Substitutions in a nanobody designed against Arabidopsis IPSP

The target is metal-independent phosphoserine phosphatase (IPSP) from Arabidopsis thaliana.

Target sequence: MGHEWIDAEREFKWSEDVKVESEVTEIVLVRHGETTWNAAGRIQGQIESDLNEVGLKQAVAIAERLGKEERPVAVYSSDLKRAKDTALMIAKTCFCPEVIEVPDLKERHVGSLQGLYWKEGAEKEPEAYSAFFSSQNDLEIPGGGESFDQLADRSMDALEQIAKKHKGERVIVVTHGGVLRAIYLRITQASSAGKLLNASVNVVHLRDQKWIIDSWSDVSHLSSVGFLQRGFDGDAKP

Starting nanobody sequence: EVQLVESGGGVVQPGGSLRLSCAASGFTFSDYALYWYRQAAGIERELIARIYRGGSTNYVDSVKGRFTISRDNSENTMYLQMNSLRAEDTGLYYCAKESWRVYDSSGHTLEYFDYWGQGTLVTVSS

A model of the two together, with the target as the first chain:
């Protein structure tokens, strides 16, 4: 009785004194810095393209901003070089010893559109172009491309697995415009994610098994470096 | 301990069918995307099919329309139904869960993290 009485009273009092605490996992999602193909208006998808000079400066600016904030416990990236290079800059500045590569965070495969300039997509690949902008979420893009549902399922699965490993912690995840759009739409059920700018910072929280957008498309750290104004805008009609 | 055990391989004629199974243990099966890879002699493993938590599936072009990935979460088992088999489908088939790679902050690879089974051999020959 003494031990059980003491434990019961302590547990009861502890429960009353401590409000139901919700562990909050914070995931800072970053779109990689500007690439040579971004600047050229050329569709990358899963084709590699390097960070350009502006993109490298953007990665430094992101890293400096995040280095002033609460230190993350880990940095994750997609397996595409543009995301990995951005993540390595962040990890160096935030004193994270490791970057964890997550293949399911790679950009949407956009089929036969990959390698085309956006301005020529409708003419050269009309079926793929129409599929990319289609509201049919299970429609795969011709040429081996992914549907929105395939992209969103793998993006959310990756996000959930990362969060599961980091309950109550803060991590950085570097990924791509299409992935960010899919995450936003799946969390919010909105019709648009807006423009997703290179090197933007986008913060989500997981609390009580619910995802919450804390902030989205923040480019305040880029005032002196700059960014492409058009961004990723898969929601808008061309 | 994560364990993945493939079965159902064998020798089959071109045009034939096989059903592969992947029995999983050591993790919460329904929480993860699952993958089939294959490896022909002298070639690196290639991803051929995936199935996500949300139900979406994805296939490489060489098997699309011929292979079907499915899962039974109540039996902790993933399947690969292989129809219209061709000689080039010959190889060792693996199921997998997560394949993440770790780099130090200077970009050097620290570890390669794989969860694979032992594989099941599929031979397509006349």
């Amino acid at each position: 009785m003494g031990h059980e009485w003491i434990d019961a009273e302590r547990e009861f009092k502890w429960s009353e004194d401590v409000k139901v605490e919700s562990e909050v996992t914070e995931i800072v999602l970053v779109r990689h810095g500007e690439t040579t193909w971004n600047a050229a208006g050329r569709i990358q998808g899963q084709i590699e393209s390097d960070l350009n000079e502006v993109g490298l400066k953007q990665a430094v600016a992101i890293a400096e901003r995040l280095g002033k904030e609460e230190r993350p416990v880990a940095v994750y990236s997609s397996d595409l070089k543009r995301a990995k290079d951005t993540a390595l800059m962040i990890a160096k500045t935030c004193f994270c010893p490791e970057v964890i590569e997550v293949p399911d965070l790679k950009e949407r495969h956009v089929g036969s559109l990959q390698g085309l300039y956006w301005k020529e997509g409708a003419e050269k690949e009309p079926e793929a172009y129409s599929a990319f902008f289609s509201s049919q979420n299970d429609l795969e893009i011709p040429g081996g491309g992914e549907s929105f549902d395939q992209l969103a399922d793998r993006s959310m699965d990756a996000l959930e697995q990362i969060a599961k490993k980091h309950k109550g912690e803060r991590v950085i995840v570097v990924t791509h415009g299409g992935v960010l759009r899919a995450i936003y739409l799946r969390i919010t059920q909105a019709s648009s994610a807006g423009k997703l700018l290179n090197a933007s910072v986008n913060v989500v929280h997981l609390r009580d098994q619910k995802w919450i957008i804390d902030s989205w498309s923040d480019v305040s750290h880029l005032s002196s470096v700059g960014f492409l104004q058009r961004g990723f805008d898969g929601d808008a009609k061309p | 301990e994560v364990q993945l055990v493939e079965s159902g391989g064998g020798v089959v004629q071109p045009g034939g069918s096989l059903r592969l199974s992947c029995a999983a243990s050591g993790f919460t099966f329904s929480d993860y995307a699952l993958y089939w890879y294959r490896q022909a002699a002298g070639i690196e493993r290639e991803l051929i099919a995936r199935i996500y938590r949300g139900g979406s599936t994805n296939y490489v072009d060489s098997v699309k329309g011929r292979f079907t990935i499915s899962r039974d979460n109540s039996e902790n088992t993933m399947y690969l139904q292989m129809n219209s088999l061709r000689a080039e489908d010959t190889g060792l088939y693996y199921c997998a869960k997560e394949s993440w790679r770790v780099y130090d902050s200077s970009g050097h690879t620290l570890e390669y993290f794989d969860y694979w089974g032992q594989g099941t051999l599929v031979t397509v020959s006349s």

Nothing here has been assayed: all structures and effects on binding are computed predictions.

1. The first candidate carries W100→Y in CDR3, and the modelled interface improves. The starting design cannot be placed reliably on the target, whereas binder Y100 rests against target E101 and P103. The smaller aromatic ring may settle more readily in this version of the loop. This candidate becomes the current lead.

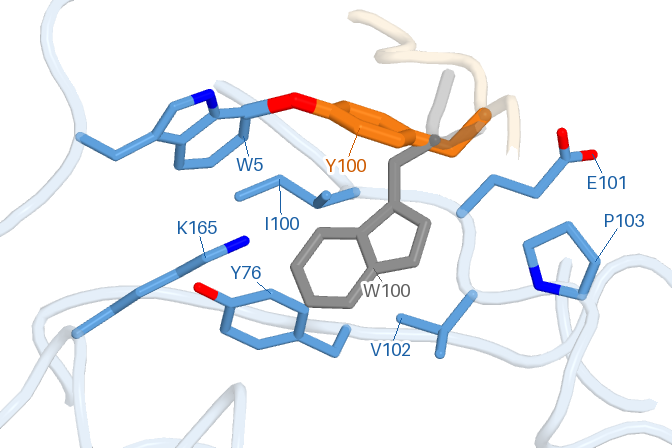
W100→Y, with the old side chain in gray, the new one in orange and target residues, including E101 and P103, in blue. In every panel, a dashed line is a polar contact in that particular model; some don't hold up in repeat predictions, and the text doesn't count them.

2. With S99→R in CDR3, the modelled interface deteriorates. Binder S99 only grazes target P103, and with arginine the nanobody has no dependable placement. A long, charged side chain may not fit this arrangement, although there are no new contacts to confirm it. The current lead is kept.

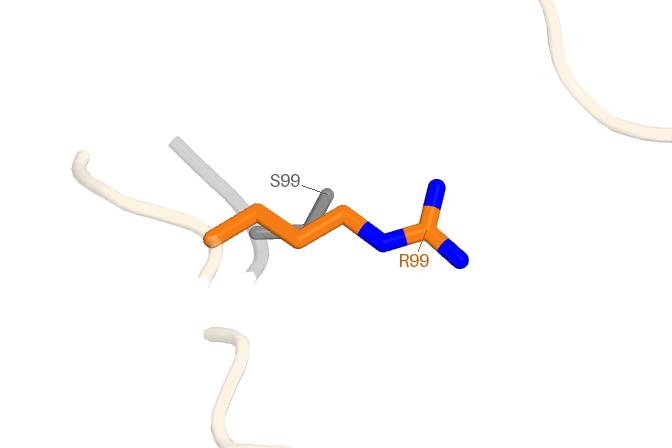
S99→R, with no target residue near enough to draw.

3. The modelled interface deteriorates under R50→S + E98→R, in CDR2 and CDR3. In the current lead, binder R50 brushes target E146, while binder E98 lies against target P103 and hydrogen-bonds to the backbone of target D104, despite their like charges. Arginine could relieve that repulsion, yet the candidate finds no well-defined position and is dropped. Losing the hydrogen bond may matter, but neither substitution is tested alone.

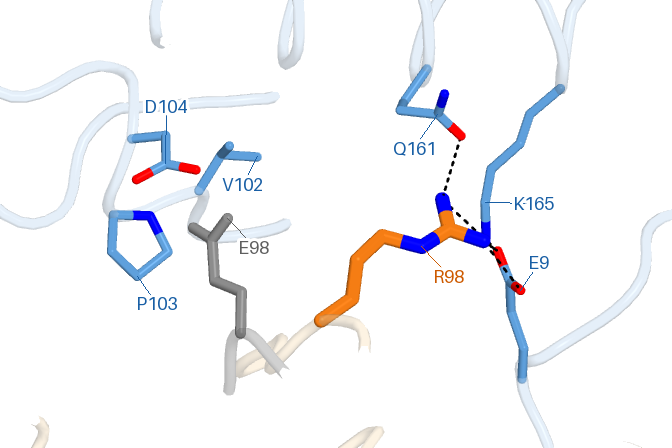
E98→R, shown with target residues including P103, D104 and K165.

4. Combining R50→S + S99→R + Y100→W + Y112→H, the first in CDR2 and the rest in CDR3, improves the modelled interface greatly. The nanobody shifts on the target. Binder R99 now lies against target P103 and forms a salt bridge with target D104, though near the positive target K106. Where Y100 met target E101 and P103, W100 nestles among target Y76, I100, V102, Q161, I162 and K165, a partly hydrophobic site that plausibly suits a large ring. Binder S50 and H112 make no persistent contact. Binder E98 gives up its earlier contacts, while CDR2 gains some: Y52 hydrogen-bonds to target D104 and rests on target D157, and S56 bonds to the backbone of target D149. Since R99 and W100 each fare poorly in earlier designs, their value appears to depend on context, and no single substitution can be credited. All four pass into the current lead.

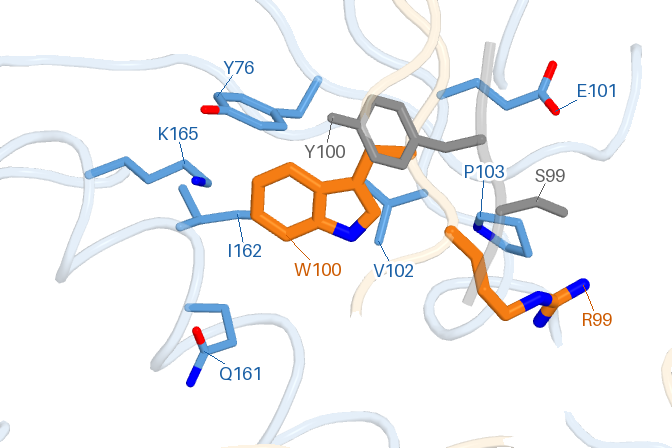
Y100→W + S99→R, shown with target residues including Y76, V102, P103 and I162.

5. T28→D + L34→M, both in CDR1, leaves the modelled interface essentially unchanged. Neither position engages the target steadily, before or after. Contacts appear elsewhere, including binder A33 against target D157, but bring no net predicted benefit, and the pair is not retained.

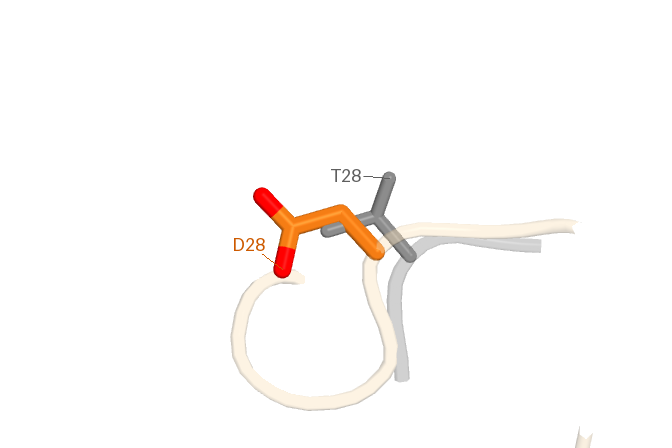
T28→D, with no target residue in drawing range.

6. After Y103→W + D104→M in CDR3, the modelled interface deteriorates. Binder Y103 hydrogen-bonds to target S77 and sits among target K84, L88, V99 and E101. Tryptophan keeps the backbone pairing with V99 and adds a bond to E101, but loses S77 and L88, suggesting a poorer fit for the bulkier ring. Binder position 104 only skims the surface around target P97 with either side chain. The current lead stands.

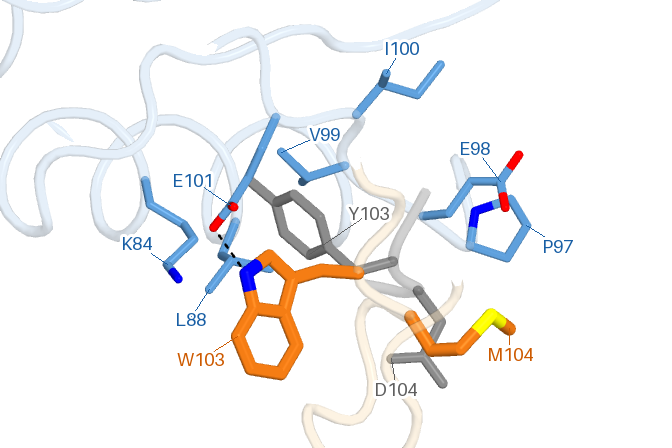
Y103→W + D104→M, shown with target residues including K84, L88, P97 and E101.

7. L34→M + L110→V, in CDR1 and CDR3, makes no appreciable difference to the modelled interface. Binder M34 stays out of steady contact, and V110 gains only a glancing touch on target E98. The backbone of binder D31 loses its hydrogen bond to target Q161. The candidate is set aside.

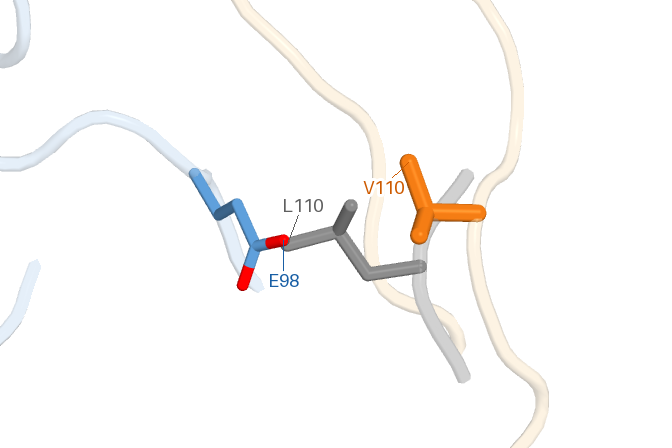
L110→V, shown with target E98.

8. The modelled interface holds about level with L34→M + L110→I + H112→K. Two previously unengaged CDR3 positions reach the target: I110 leans on target E98, and K112 meets target W5 through packing and a backbone hydrogen bond. The binder's N-terminus also contacts target E4. These gains may be offset by the loss of contacts from binder D31, Y52 and S56 to target Q161, D153 and D149, respectively. The current lead remains.

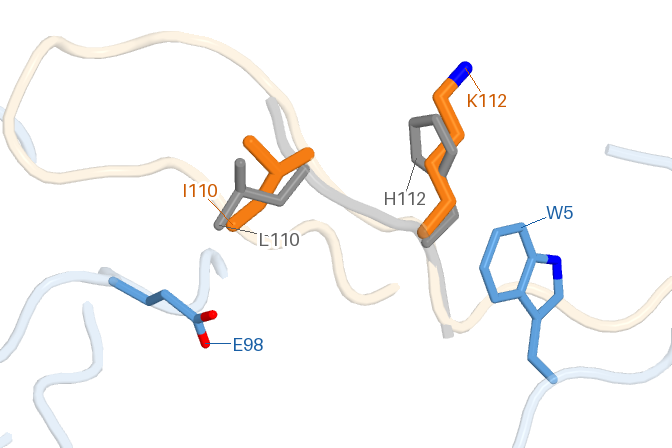
L110→I + H112→K, shown with target W5 and E98.

9. With S106→T + L110→V + H112→K, all in CDR3, the modelled interface improves. None of these positions had a lasting contact, and now only K112 brushes target I100. Binder Y103 gains a hydrogen bond to the backbone of target K84, but that bond also appears in candidate 5 without benefit. The contacts therefore explain little, and an indirect effect on loop shape is possible. All three substitutions enter the current lead.

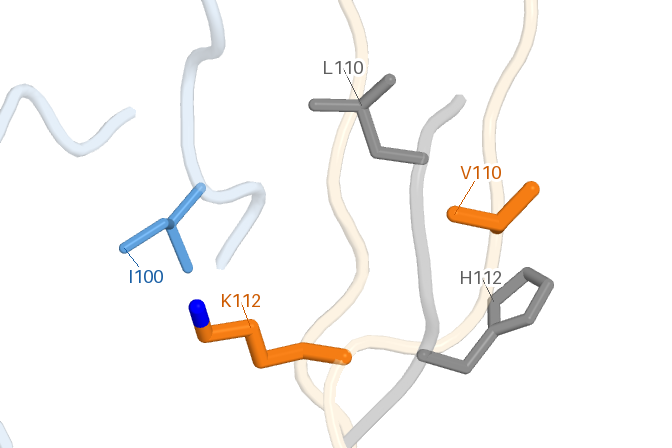
H112→K + L110→V, shown with target I100.

10. L34→M + H108→K + V110→Y, spanning CDR1 and CDR3, causes the modelled interface to deteriorate slightly. Unlike valine, binder Y110 hydrogen-bonds to target E98, while positions 34 and 108 remain unengaged. Binder R101 no longer rests on target E101, which may outweigh the new bond. Nothing is carried forward.

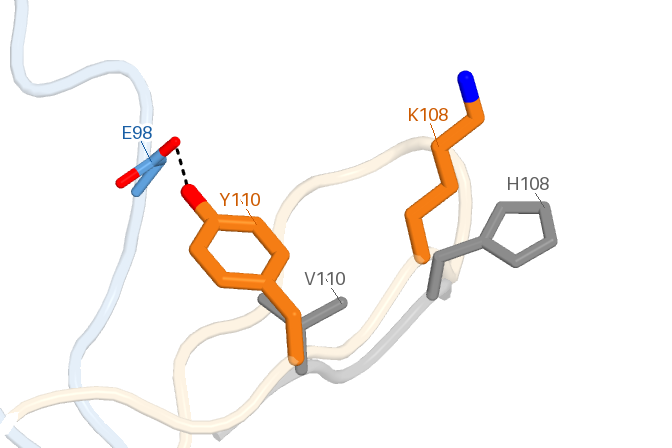
V110→Y + H108→K, shown with target E98.

11. Under L34→M + H108→K + V110→L, the modelled interface deteriorates. Binder L110 gains packing against target E98, as does binder F113 against target I100, but binder R101 again loses its packing with target E101. The contacts do not show why the decline exceeds that of candidate 10. The current lead is kept.

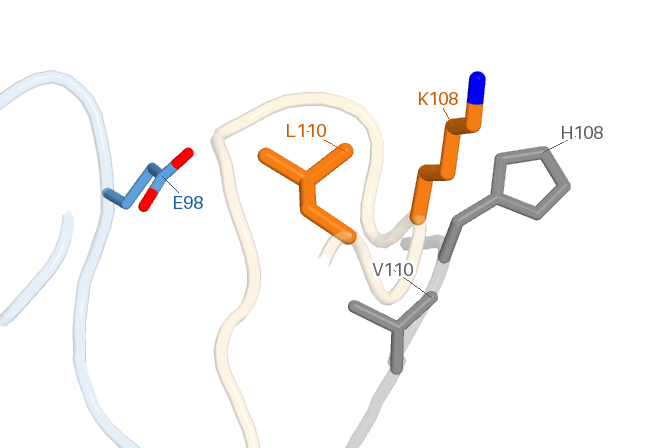
V110→L + H108→K, shown with target E98 and the old binder overlaid on the new pose.

12. The modelled interface deteriorates slightly with L34→M + H108→K + V110→I. None of the three positions holds a target contact, before or after. Binder K112 gains a salt bridge with target E98, but binder R99 parts from target P103 and D104. That exchange may be unfavorable, even though R99 also escapes the like charge of target K106. The candidate is not adopted.

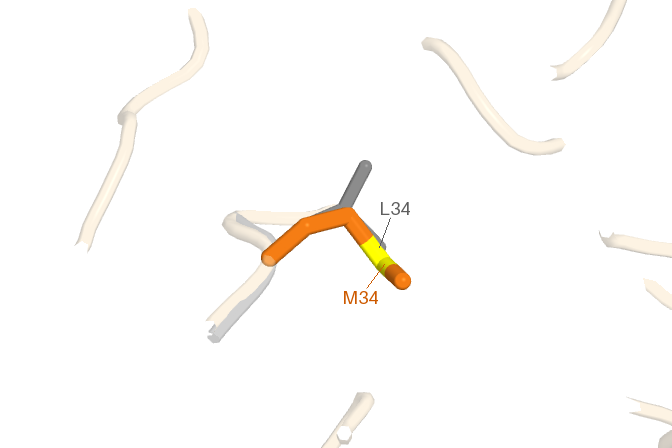
L34→M, with no target residue near enough to draw.

13. When Y103→W is made alone, the modelled interface deteriorates slightly. The tyrosine's hydrogen bonds to target S77 and the K84 backbone disappear, along with its packing against target K84, L88 and V99. Tryptophan keeps the backbone pairing and bonds to target E101, which also gains a salt bridge from binder R101. This apparently falls short, suggesting that the site prefers tyrosine's slimmer ring and hydroxyl. Y103 stays.

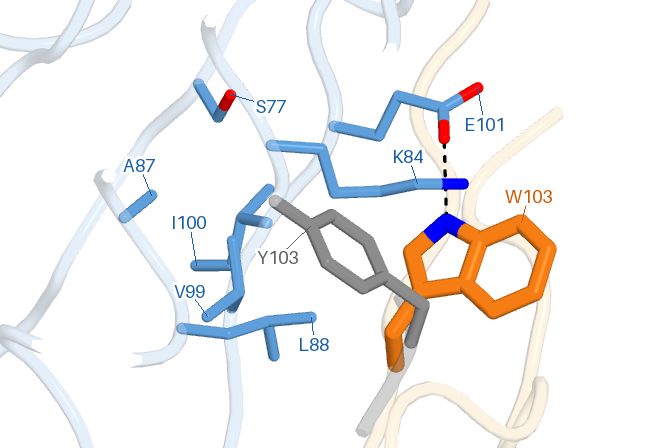
Y103→W, shown with target residues including S77, K84, L88, V99 and E101.

14. L34→M + T106→S + H108→K brings a slight deterioration of the modelled interface. No altered position contacts the target consistently in either design, so the contacts offer no explanation. The current lead is unchanged.

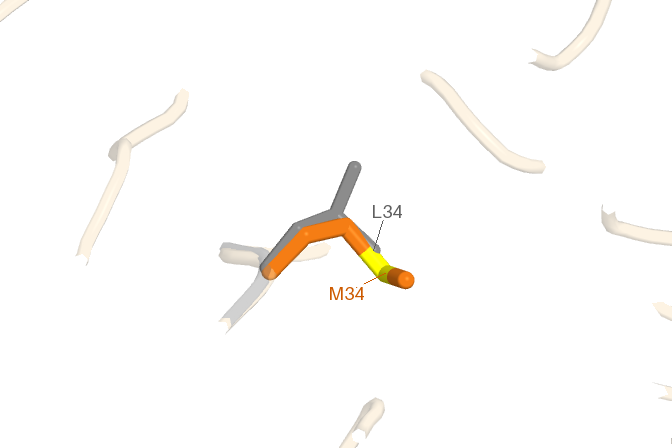
L34→M, with no target residue in drawing range.

Candidate 9 is the best design overall, with a confidently modelled interface that is greatly improved over the start. Its net substitutions are R50→S + S99→R + S106→T + L110→V + Y112→K.

Final sequence: EVQLVESGGGVVQPGGSLRLSCAASGFTFSDYALYWYRQAAGIERELIASIYRGGSTNYVDSVKGRFTISRDNSENTMYLQMNSLRAEDTGLYYCAKERWRVYDSTGHTVEKFDYWGQGTLVTVSS

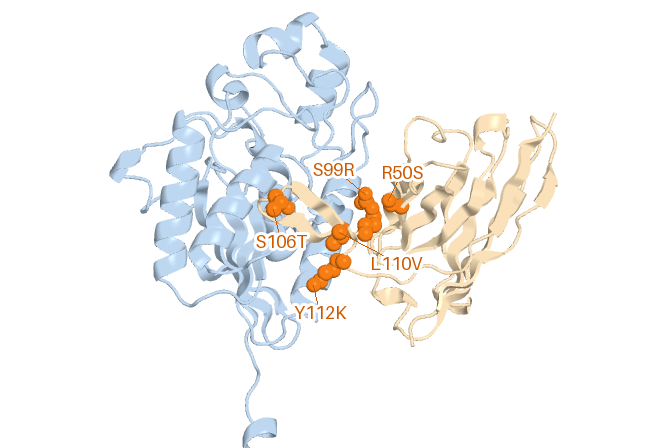
The final complex, with the target in pale blue, the binder in pale orange and side chains that differ from the start as orange spheres.

The predictions favor a CDR3 with arginine at 99 to pair with target D104 and tryptophan at 100 to fill the site around target Y76, V102 and I162, provided they come in the combination seen here. They also favor tyrosine at 103, reaching target S77 and K84, with the backbones of binder R101 and Y103 paired to the target strand at E101 and V99. CDR2 meets a largely acidic surface with hydrogen-bond donors and a positive charge: binder Y52, R53, S56 and N58 engage target D104, D157, D153 and E146, respectively. Acidic binder D31 and E98 complement target K164 and K165.

The predictions disfavor tryptophan at binder 103 and the pair L34→M + H108→K, which accompanies a decline wherever it appears but is never tested by itself. Added contacts with target E98 or the target's N-terminus bring no predicted gain in candidates that lose established ones.